# An antibody Fv against the translation inhibitor RaiA

The target is the ribosome-associated translation inhibitor RaiA, or possibly one domain of it, from a Candidatus Woesearchaeota archaeon. All structures here are computed models, and every binding outcome is a prediction drawn from them, not a measurement.

Target sequence: MKLTQPIIQYYGLEDLSAIDQATVKKISADYHKKIQRSLGKQTSLKVHIKTHDTEGKKRKYSVVLTAVAADRTFTSHLADWDINRALHKTFKYLDREILKKKRPEDVGIGGKSQRGWPKKKK

Starting heavy and light variable domains: VH: EVQLQQSGAELVKPGSSVKISCKTSGDSFTRYRMNWVKQSHGKSLEWIGNIRPRIGTTRYNQKFKGKATLTVDKSSSTAYIQLNSLTSEDSAVYYCARESWTDEPPFVDYFDYWGQGTTLTVSS VL: DIVMTQSPASLSASVGDTVTITCRASEFILFDLTWYQQKQGGSPQLLVYAASKLADAVPSRFSGSGSGTQFSLKINRLQPEDFGTYYCQHDWIDSVAFGGGTKLEIK

Predicted starting complex, target first:
Amino acid sequence: MKLTQPIIQYYGLEDLSAIDQATVKKISADYHKKIQRSLGKQTSLKVHIKTHDTEGKKRKYSVVLTAVAADRTFTSHLADWDINRALHKTFKYLDREILKKKRPEDVGIGGKSQRGWPKKKK
Amino acid sequence: EVQLQQSGAELVKPGSSVKISCKTSGDSFTRYRMNWVKQSHGKSLEWIGNIRPRIGTTRYNQKFKGKATLTVDKSSSTAYIQLNSLTSEDSAVYYCARESWTDEPPFVDYFDYWGQGTTLTVSS
Amino acid sequence: DIVMTQSPASLSASVGDTVTITCRASEFILFDLTWYQQKQGGSPQLLVYAASKLADAVPSRFSGSGSGTQFSLKINRLQPEDFGTYYCQHDWIDSVAFGGGTKLEIK
């Protein structure tokens, strides 16, 4: 029985160490709070991680983020040799995409109106 | 030249198990996930699952959990699929397919080389 | 799970025609869409990846387009060697699915 549906869904974590899985969840939760504040709406987030084996037993991590708020979908996709760097880069790019398309009704903590700043005009 | 060579056709009885092999030559075996695909006569392709040879992690289509088991032998550059509790519905051609990826945007994965296919016939 | 809906299921066309095959994903998959061609008696072969990039040695009369959830494969100046079955596929992290296929028959 499903008691709650997580608002952040993770895919591909089984290829990561337990420490890296915990780090991905922590970073994603922190950015999710910021994104939700920026949009002023409940925002779902999908975190997709694909691990690619390369020469010399190195790994490259592909990160895809999909954020959905009301009727709007935002996505970003980057890769890096370090999972933490990949995740941070991909979230930062996602934030830039959201800012480019921000509408007046979108309100975040950093964009919270000051006392006396009108939100609507007559 | 990269080649994926599969084991030969199998004719088996219901209730038994079979193990199909897929040997990679001409490139690194451990760099690429190996996928398995089922094609029943006159029907579409069905993804069964994949395996990451370097560490052995697997992913399965929910439909095939309990039916299929994917393994590898790194020393022989060979991937395997074992199919259990066979019925006539398991009769099909089974393909292995190597998963490659793009290293620059757009980042995608795709199957660049396929085995020749292994026909499995399950009959009483 | 992401469902790939491919249409039409079958298509008859004459040599020289232009045909378009479509593929729809039930969820947003960005550009993670691949087209394969399977000739009778053979294995699938890579045709288009990343929605629009042609695999090596694929003739330029083939083109892929689309993003997000809607994708198309177009074949210009259809040749006799182009008949067979075409499949779209996504490999969108941890999951792979194929469309139902489009059987292209030359008449």

The site lies mostly on the target's β-strands, which present Tyr11, a polar stretch from Lys46 to Lys60, and a surface running from Ser62 to Ala79. A neighboring helix adds Glu14 and Asp15. Numbering is sequential along each chain and follows no antibody convention. Each step modifies the current lead, initially the starting design.

1. Light W92F replaces a CDR-L3 tryptophan that rests against target His48 and Val64. Placed in the current lead, it leaves predicted binding about where it was. Phenylalanine still meets Val64, and its backbone hydrogen-bonds to His48, so a smaller aromatic ring appears sufficient. The substitution is not kept.

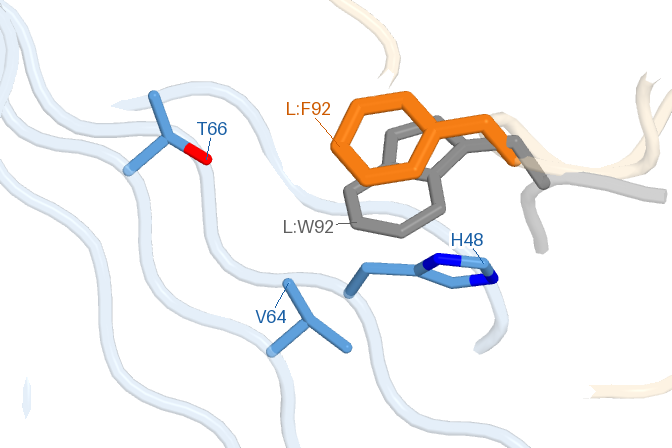
Light W92F near target His48, Val64 and Thr66, with the old side chain gray, the new one orange and target residues blue. The close-ups each come from a single predicted structure, whose polar contacts are dashed; the text counts only contacts that most of the models share.

2. Heavy R52L + light F28W alters both chains. Heavy Arg52, in CDR-H2, forms salt bridges with target Asp15 and Asp53 and touches Thr51, while light Phe28, in CDR-L1, lies against target Thr75. The variant is predicted to perform far worse than the current lead and cannot be placed reliably on the target. Leucine cannot pair with carboxylates, a likely cost, although the bulkier tryptophan may share the blame.

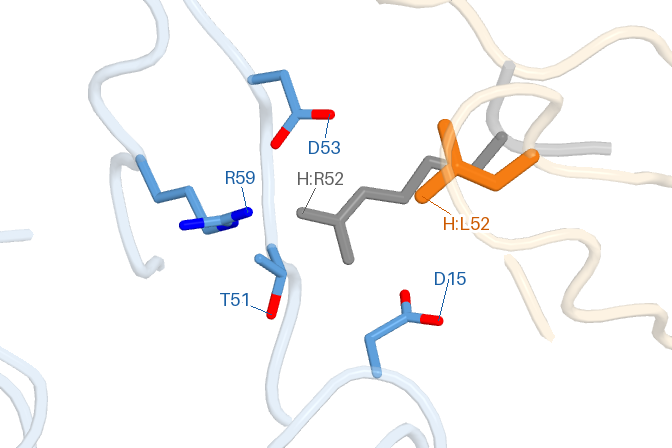
Heavy R52L with target Asp15, Thr51, Asp53 and Arg59.

3. Heavy R54G removes a CDR-H2 arginine that pairs with target Asp53, lies along Lys57 and hydrogen-bonds to the backbone of Thr54 and Lys58. The resulting binder is modelled to underperform the current lead by a wide margin. Its pose is uncertain, but glycine offers no side chain to replace these interactions and may also loosen the loop.

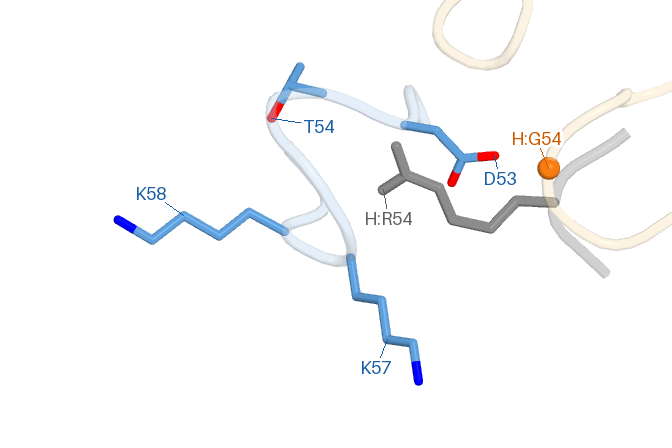
Heavy R54G with target Asp53, Thr54, Lys57 and Lys58.

4. Heavy R52N puts a neutral amide in place of the arginine that spans target Asp15 and Asp53. It makes the binder worse in predicted binding, and no dependable pose emerges. With this position changed alone, the inference is clearer: polarity does not make up for the lost charge and reach.

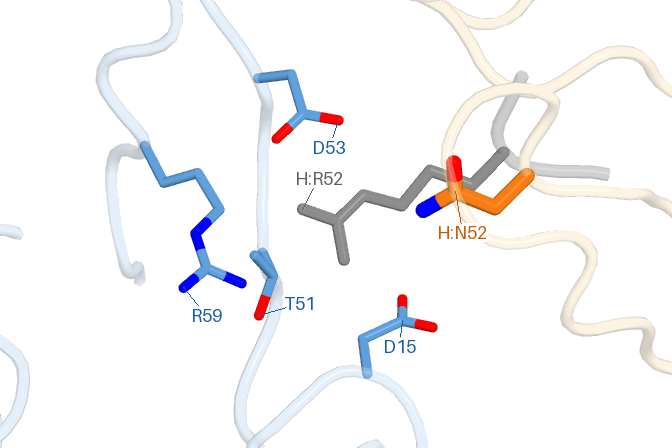
Heavy R52N beside target Asp15, Thr51, Asp53 and Arg59.

5. Heavy R33T shortens a CDR-H1 residue that forms a salt bridge with target Asp15 and a hydrogen bond to the Thr51 backbone. Under this substitution, computed affinity goes down sharply. The complex is too uncertain to read, though threonine is uncharged and presumably too short to reach either partner.

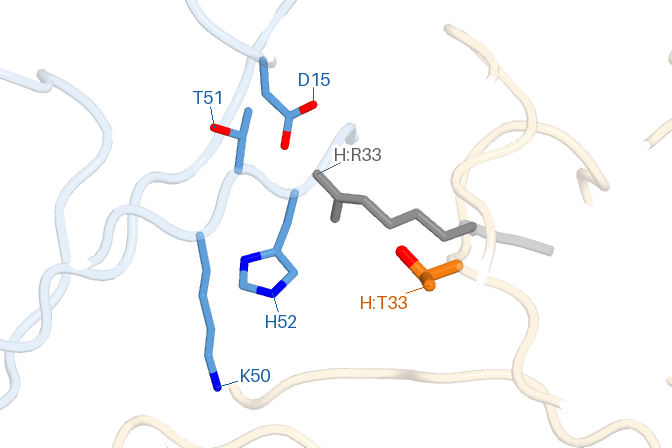
Heavy R33T with target Asp15, Lys50, Thr51 and His52.

6. Heavy R54Y + I55R changes adjacent CDR-H2 residues. Arg54 holds target Asp53, Lys57 and the nearby backbone, whereas Ile55 only grazes target Asp15. With both in place, the binder is expected to bind about the same, and the lead stands. Tyr54 keeps only the Lys57 contact, and Arg55 lies against target Arg59 despite their like charges.

Elsewhere, heavy Arg33 releases target Asp15 and Thr51, and heavy Phe107 loses its hydrogen bond to target His77 but reaches Ser62. Heavy Arg52 gains a hydrogen bond to the target Thr51 backbone, and the backbone of light Asp91 gains one to target Lys50. This rearrangement may offset the losses.

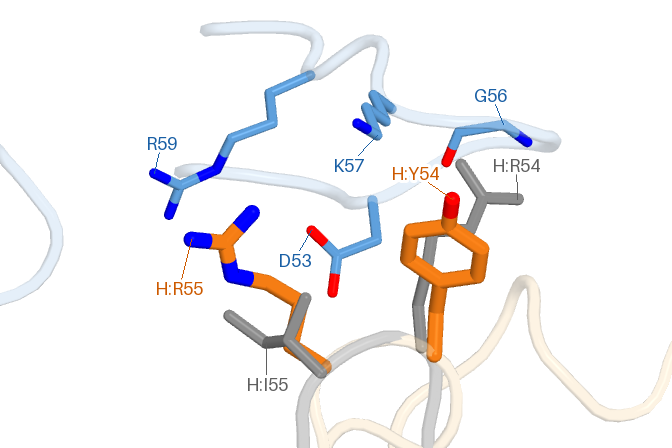
Heavy R54Y + I55R near target Asp53, Gly56, Lys57 and Arg59, with the old binder laid onto the new pose.

7. Heavy D109K + light D91N replaces aspartates in CDR-H3 and CDR-L3 that both pair with target Lys50; the heavy one also hydrogen-bonds to His52. The pair shifts predicted binding very unfavorably, leaving no trustworthy pose. Reversing one charge and removing the other probably spoils the acidic surroundings of Lys50, but their separate effects are unknown.

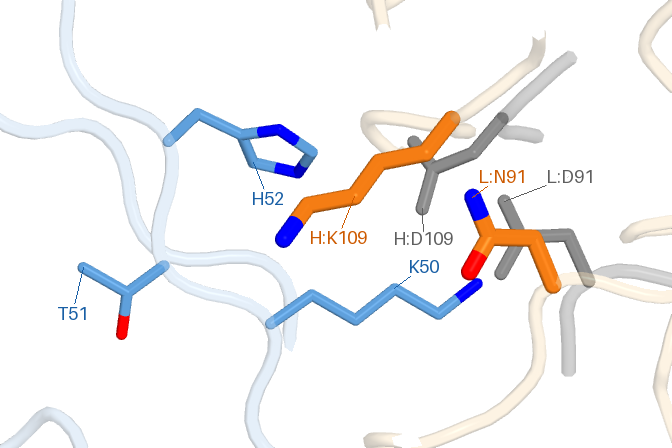
Heavy D109K + light D91N around target Lys50, Thr51 and His52.

8. Heavy R59Q + E99Y neutralizes two charged residues. Heavy Arg59, in CDR-H2, pairs with target Glu14 and Asp15, and heavy Glu99, in CDR-H3, with target Lys50. In the computation, this variant performs far worse than the current lead, and its placement is unresolved. Lost salt bridges at either location, or the bulk of tyrosine, could be responsible.

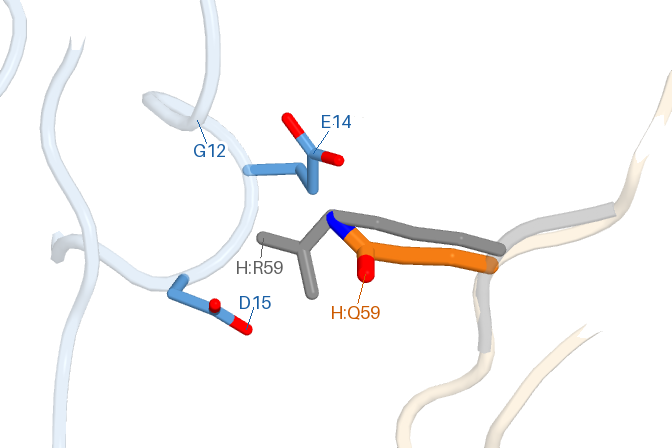
Heavy R59Q near target Gly12, Glu14 and Asp15, with the variant laid onto the earlier design's pose.

9. Heavy R54Y, now alone, replaces the arginine that engages target Asp53, Thr54, Lys57 and Lys58. This binder is predicted to underperform the current lead and has no well-defined pose. Tyrosine evidently cannot stand in for arginine unaided. The comparison suggests that Arg55 compensates in step 6, perhaps by keeping a positive charge in the loop.

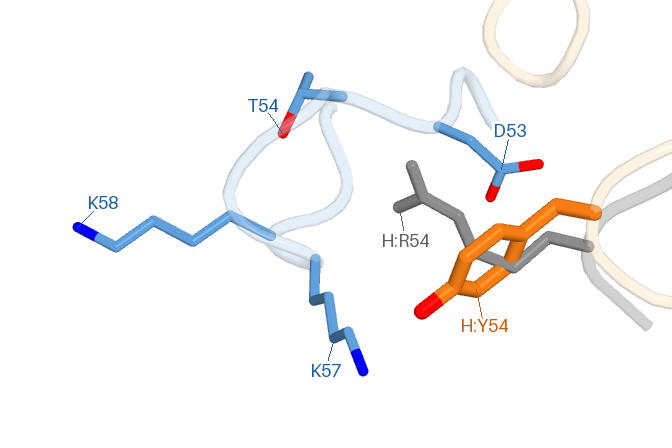
Heavy R54Y with target Asp53, Thr54, Lys57 and Lys58.

10. Heavy R31N + F107Y changes CDR-H1 and CDR-H3. Arg31 touches target Thr54, while Phe107 covers target His77, Leu78 and Ala79 and makes a backbone hydrogen bond to His77. Together they make the binder better in modelled binding, and the variant becomes the current lead. Both new residues keep the old contacts, and heavy Asp109 loses its hydrogen bond to target His52. These contacts do not explain the gain, and neither substitution can be credited alone.

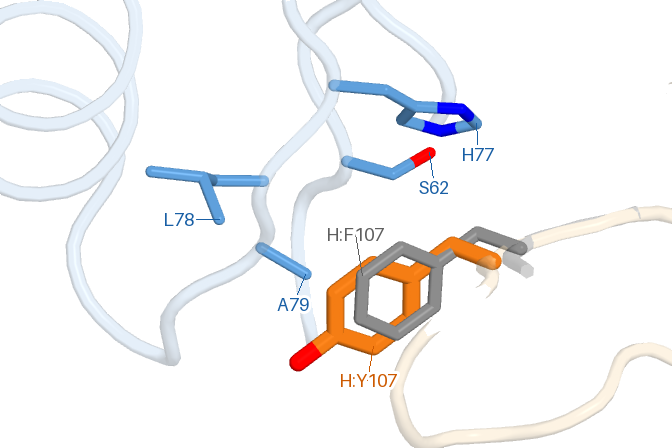
Heavy F107Y with target Ser62, His77, Leu78 and Ala79.

11. Heavy Y107I + light D94R replaces the ring over target His77, Leu78 and Ala79, along with a CDR-L3 aspartate that touches target Tyr11 and sits near the like-charged Glu14. Predicted affinity holds roughly steady, and neither substitution is retained. Ile107 keeps His77 and Leu78, while heavy Trp101 takes up Ala79. Light Arg94 still touches Tyr11 but forms no salt bridge with Glu14. Both positions may be tolerant, or opposing effects may cancel.

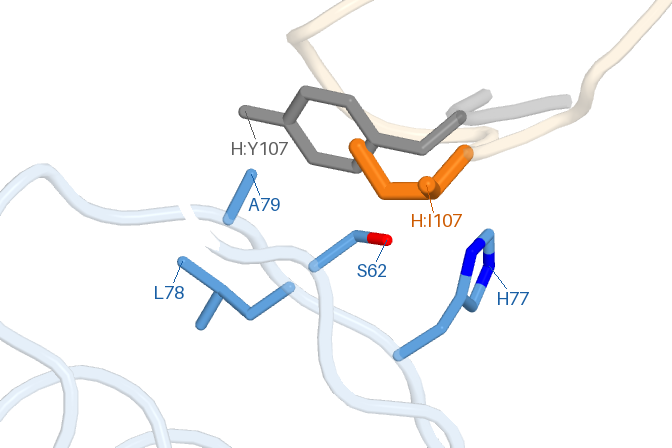
Heavy Y107I with target Ser62, His77, Leu78 and Ala79.

12. Heavy R54Y is tested in the lead carrying Asn31 and Tyr107, where Arg54 still binds target Asp53, Lys57 and the adjacent backbone. With tyrosine in place, the binder is expected to bind far worse, and its position on the target is unclear. As in step 9, the likely cause is losing the arginine's charge and hydrogen bonds with nothing to compensate.

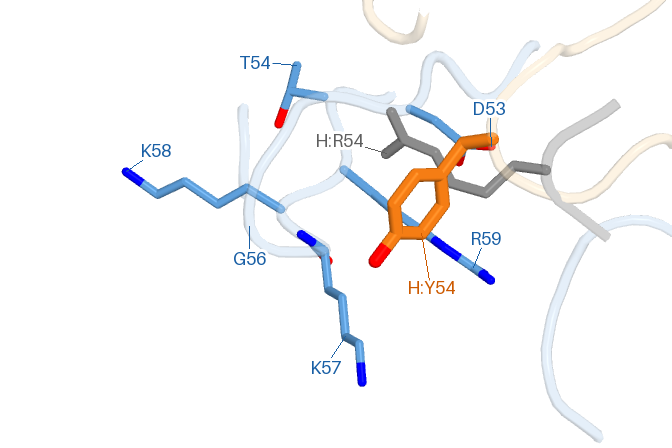
Heavy R54Y near target Asp53, Thr54, Gly56, Lys57, Lys58 and Arg59.

13. Heavy R52G removes the side chain that contacts target Thr51 and bridges Asp15 and Asp53. In the current lead, it shifts computed binding strongly for the worse, and the model settles on no reliable arrangement. The leucine, asparagine and glycine variants all point to a need for a long cation between these aspartates.

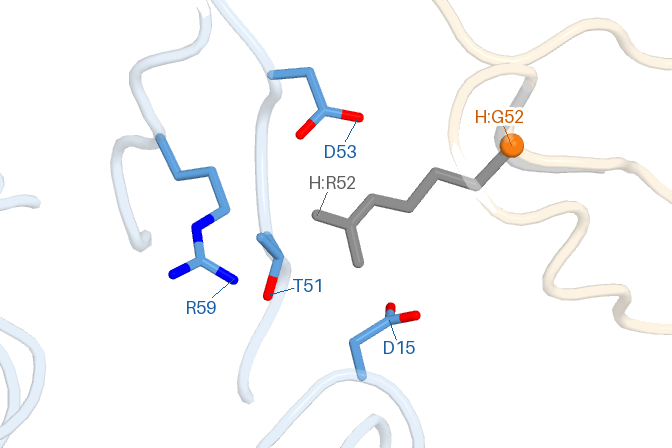
Heavy R52G near target Asp15, Thr51, Asp53 and Arg59, with the variant laid onto the earlier design's pose.

14. Heavy R33K exchanges one cation for another at the position that binds target Asp15 and the Thr51 backbone. The variant is predicted to perform worse than the current lead. Lysine only brushes Thr51 and makes no salt bridge, while heavy Arg52 picks up the backbone hydrogen bond. Charge alone seems insufficient, probably because arginine's longer, planar group can serve both partners at once.

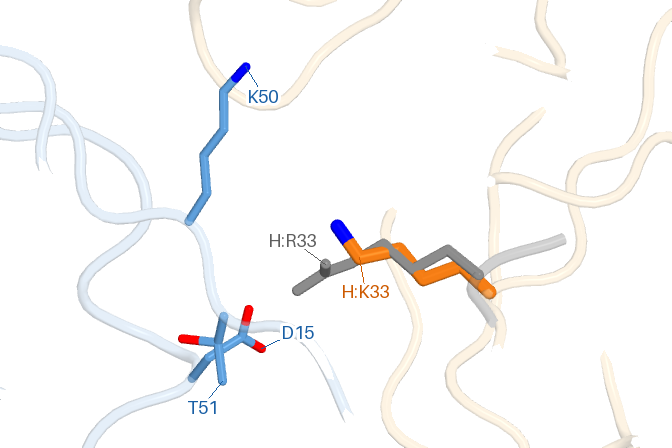
Heavy R33K with target Asp15, Lys50 and Thr51.

15. Light L30R replaces a CDR-L1 leucine that rests on target Thr75. The binder carrying it outperforms the current lead in predicted binding and takes its place. Arginine lies against target Val64 and hydrogen-bonds to His77. Heavy Trp101 also gains target Ala79, while light Glu27 loses its salt bridge to target Lys46. A long chain with a polar tip appears to suit this partly nonpolar surface.

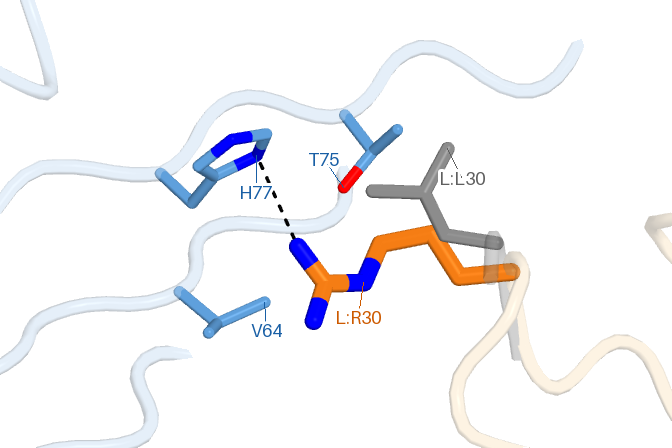
Light L30R with target Val64, Thr75 and His77.

16. Light I93L swaps isomers in CDR-L3, where isoleucine in the current lead touches target Tyr11. Under this substitution, modelled affinity goes up, and it is carried forward. Leucine contacts both target Tyr11 and His48, while heavy Arg33 loses a contact with target Lys50. Moving the branch point outward plausibly fits the two rings better.

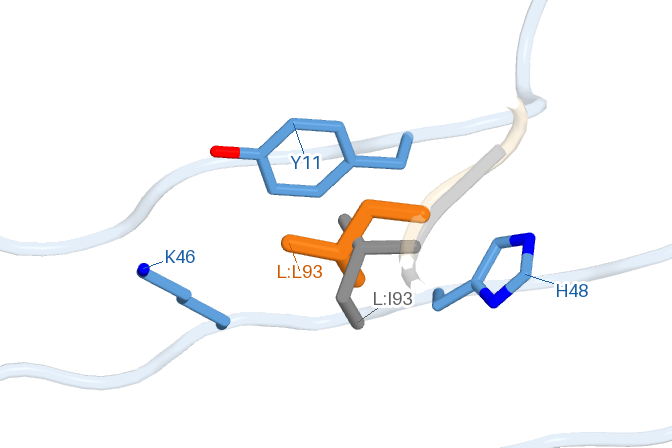
Light I93L with target Tyr11, Lys46 and His48.

The best design carries heavy R31N + F107Y and light L30R + I93L. It has a confidently modelled interface and is predicted to bind far better than the starting design.

Final sequences: VH: EVQLQQSGAELVKPGSSVKISCKTSGDSFTNYRMNWVKQSHGKSLEWIGNIRPRIGTTRYNQKFKGKATLTVDKSSSTAYIQLNSLTSEDSAVYYCARESWTDEPPYVDYFDYWGQGTTLTVSS VL: DIVMTQSPASLSASVGDTVTITCRASEFIRFDLTWYQQKQGGSPQLLVYAASKLADAVPSRFSGSGSGTQFSLKINRLQPEDFGTYYCQHDWLDSVAFGGGTKLEIK

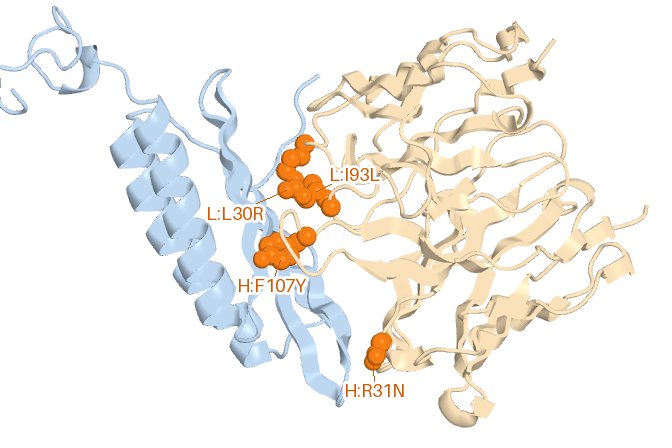
The whole final complex, with the target pale blue, the binder pale orange and side chains that differ from the start as orange spheres.

Against this target, the predictions favor complementary charge at the core of the interface. Heavy Arg33, Arg52 and Arg54 engage target Asp15, Asp53 and the nearby backbone. Heavy Arg59 pairs with target Glu14 and Asp15, and acidic heavy Glu99 and Asp109, joined in the starting design by light Asp91, meet target Lys50; these four are tested only in pairs.

Along the strands, the predictions favor arginine at light 30 for target Val64 and His77, and leucine at light 93 for target Tyr11 and His48. Either tryptophan or phenylalanine serves at light 92. Heavy 107 suits a bulky side chain over target His77 and Leu78, with tyrosine favored in combination with heavy Asn31. The predictions disfavor stripping acids from around target Lys50 and replacing the core arginines with short or neutral residues unless something compensates, and at heavy 33 even lysine falls short.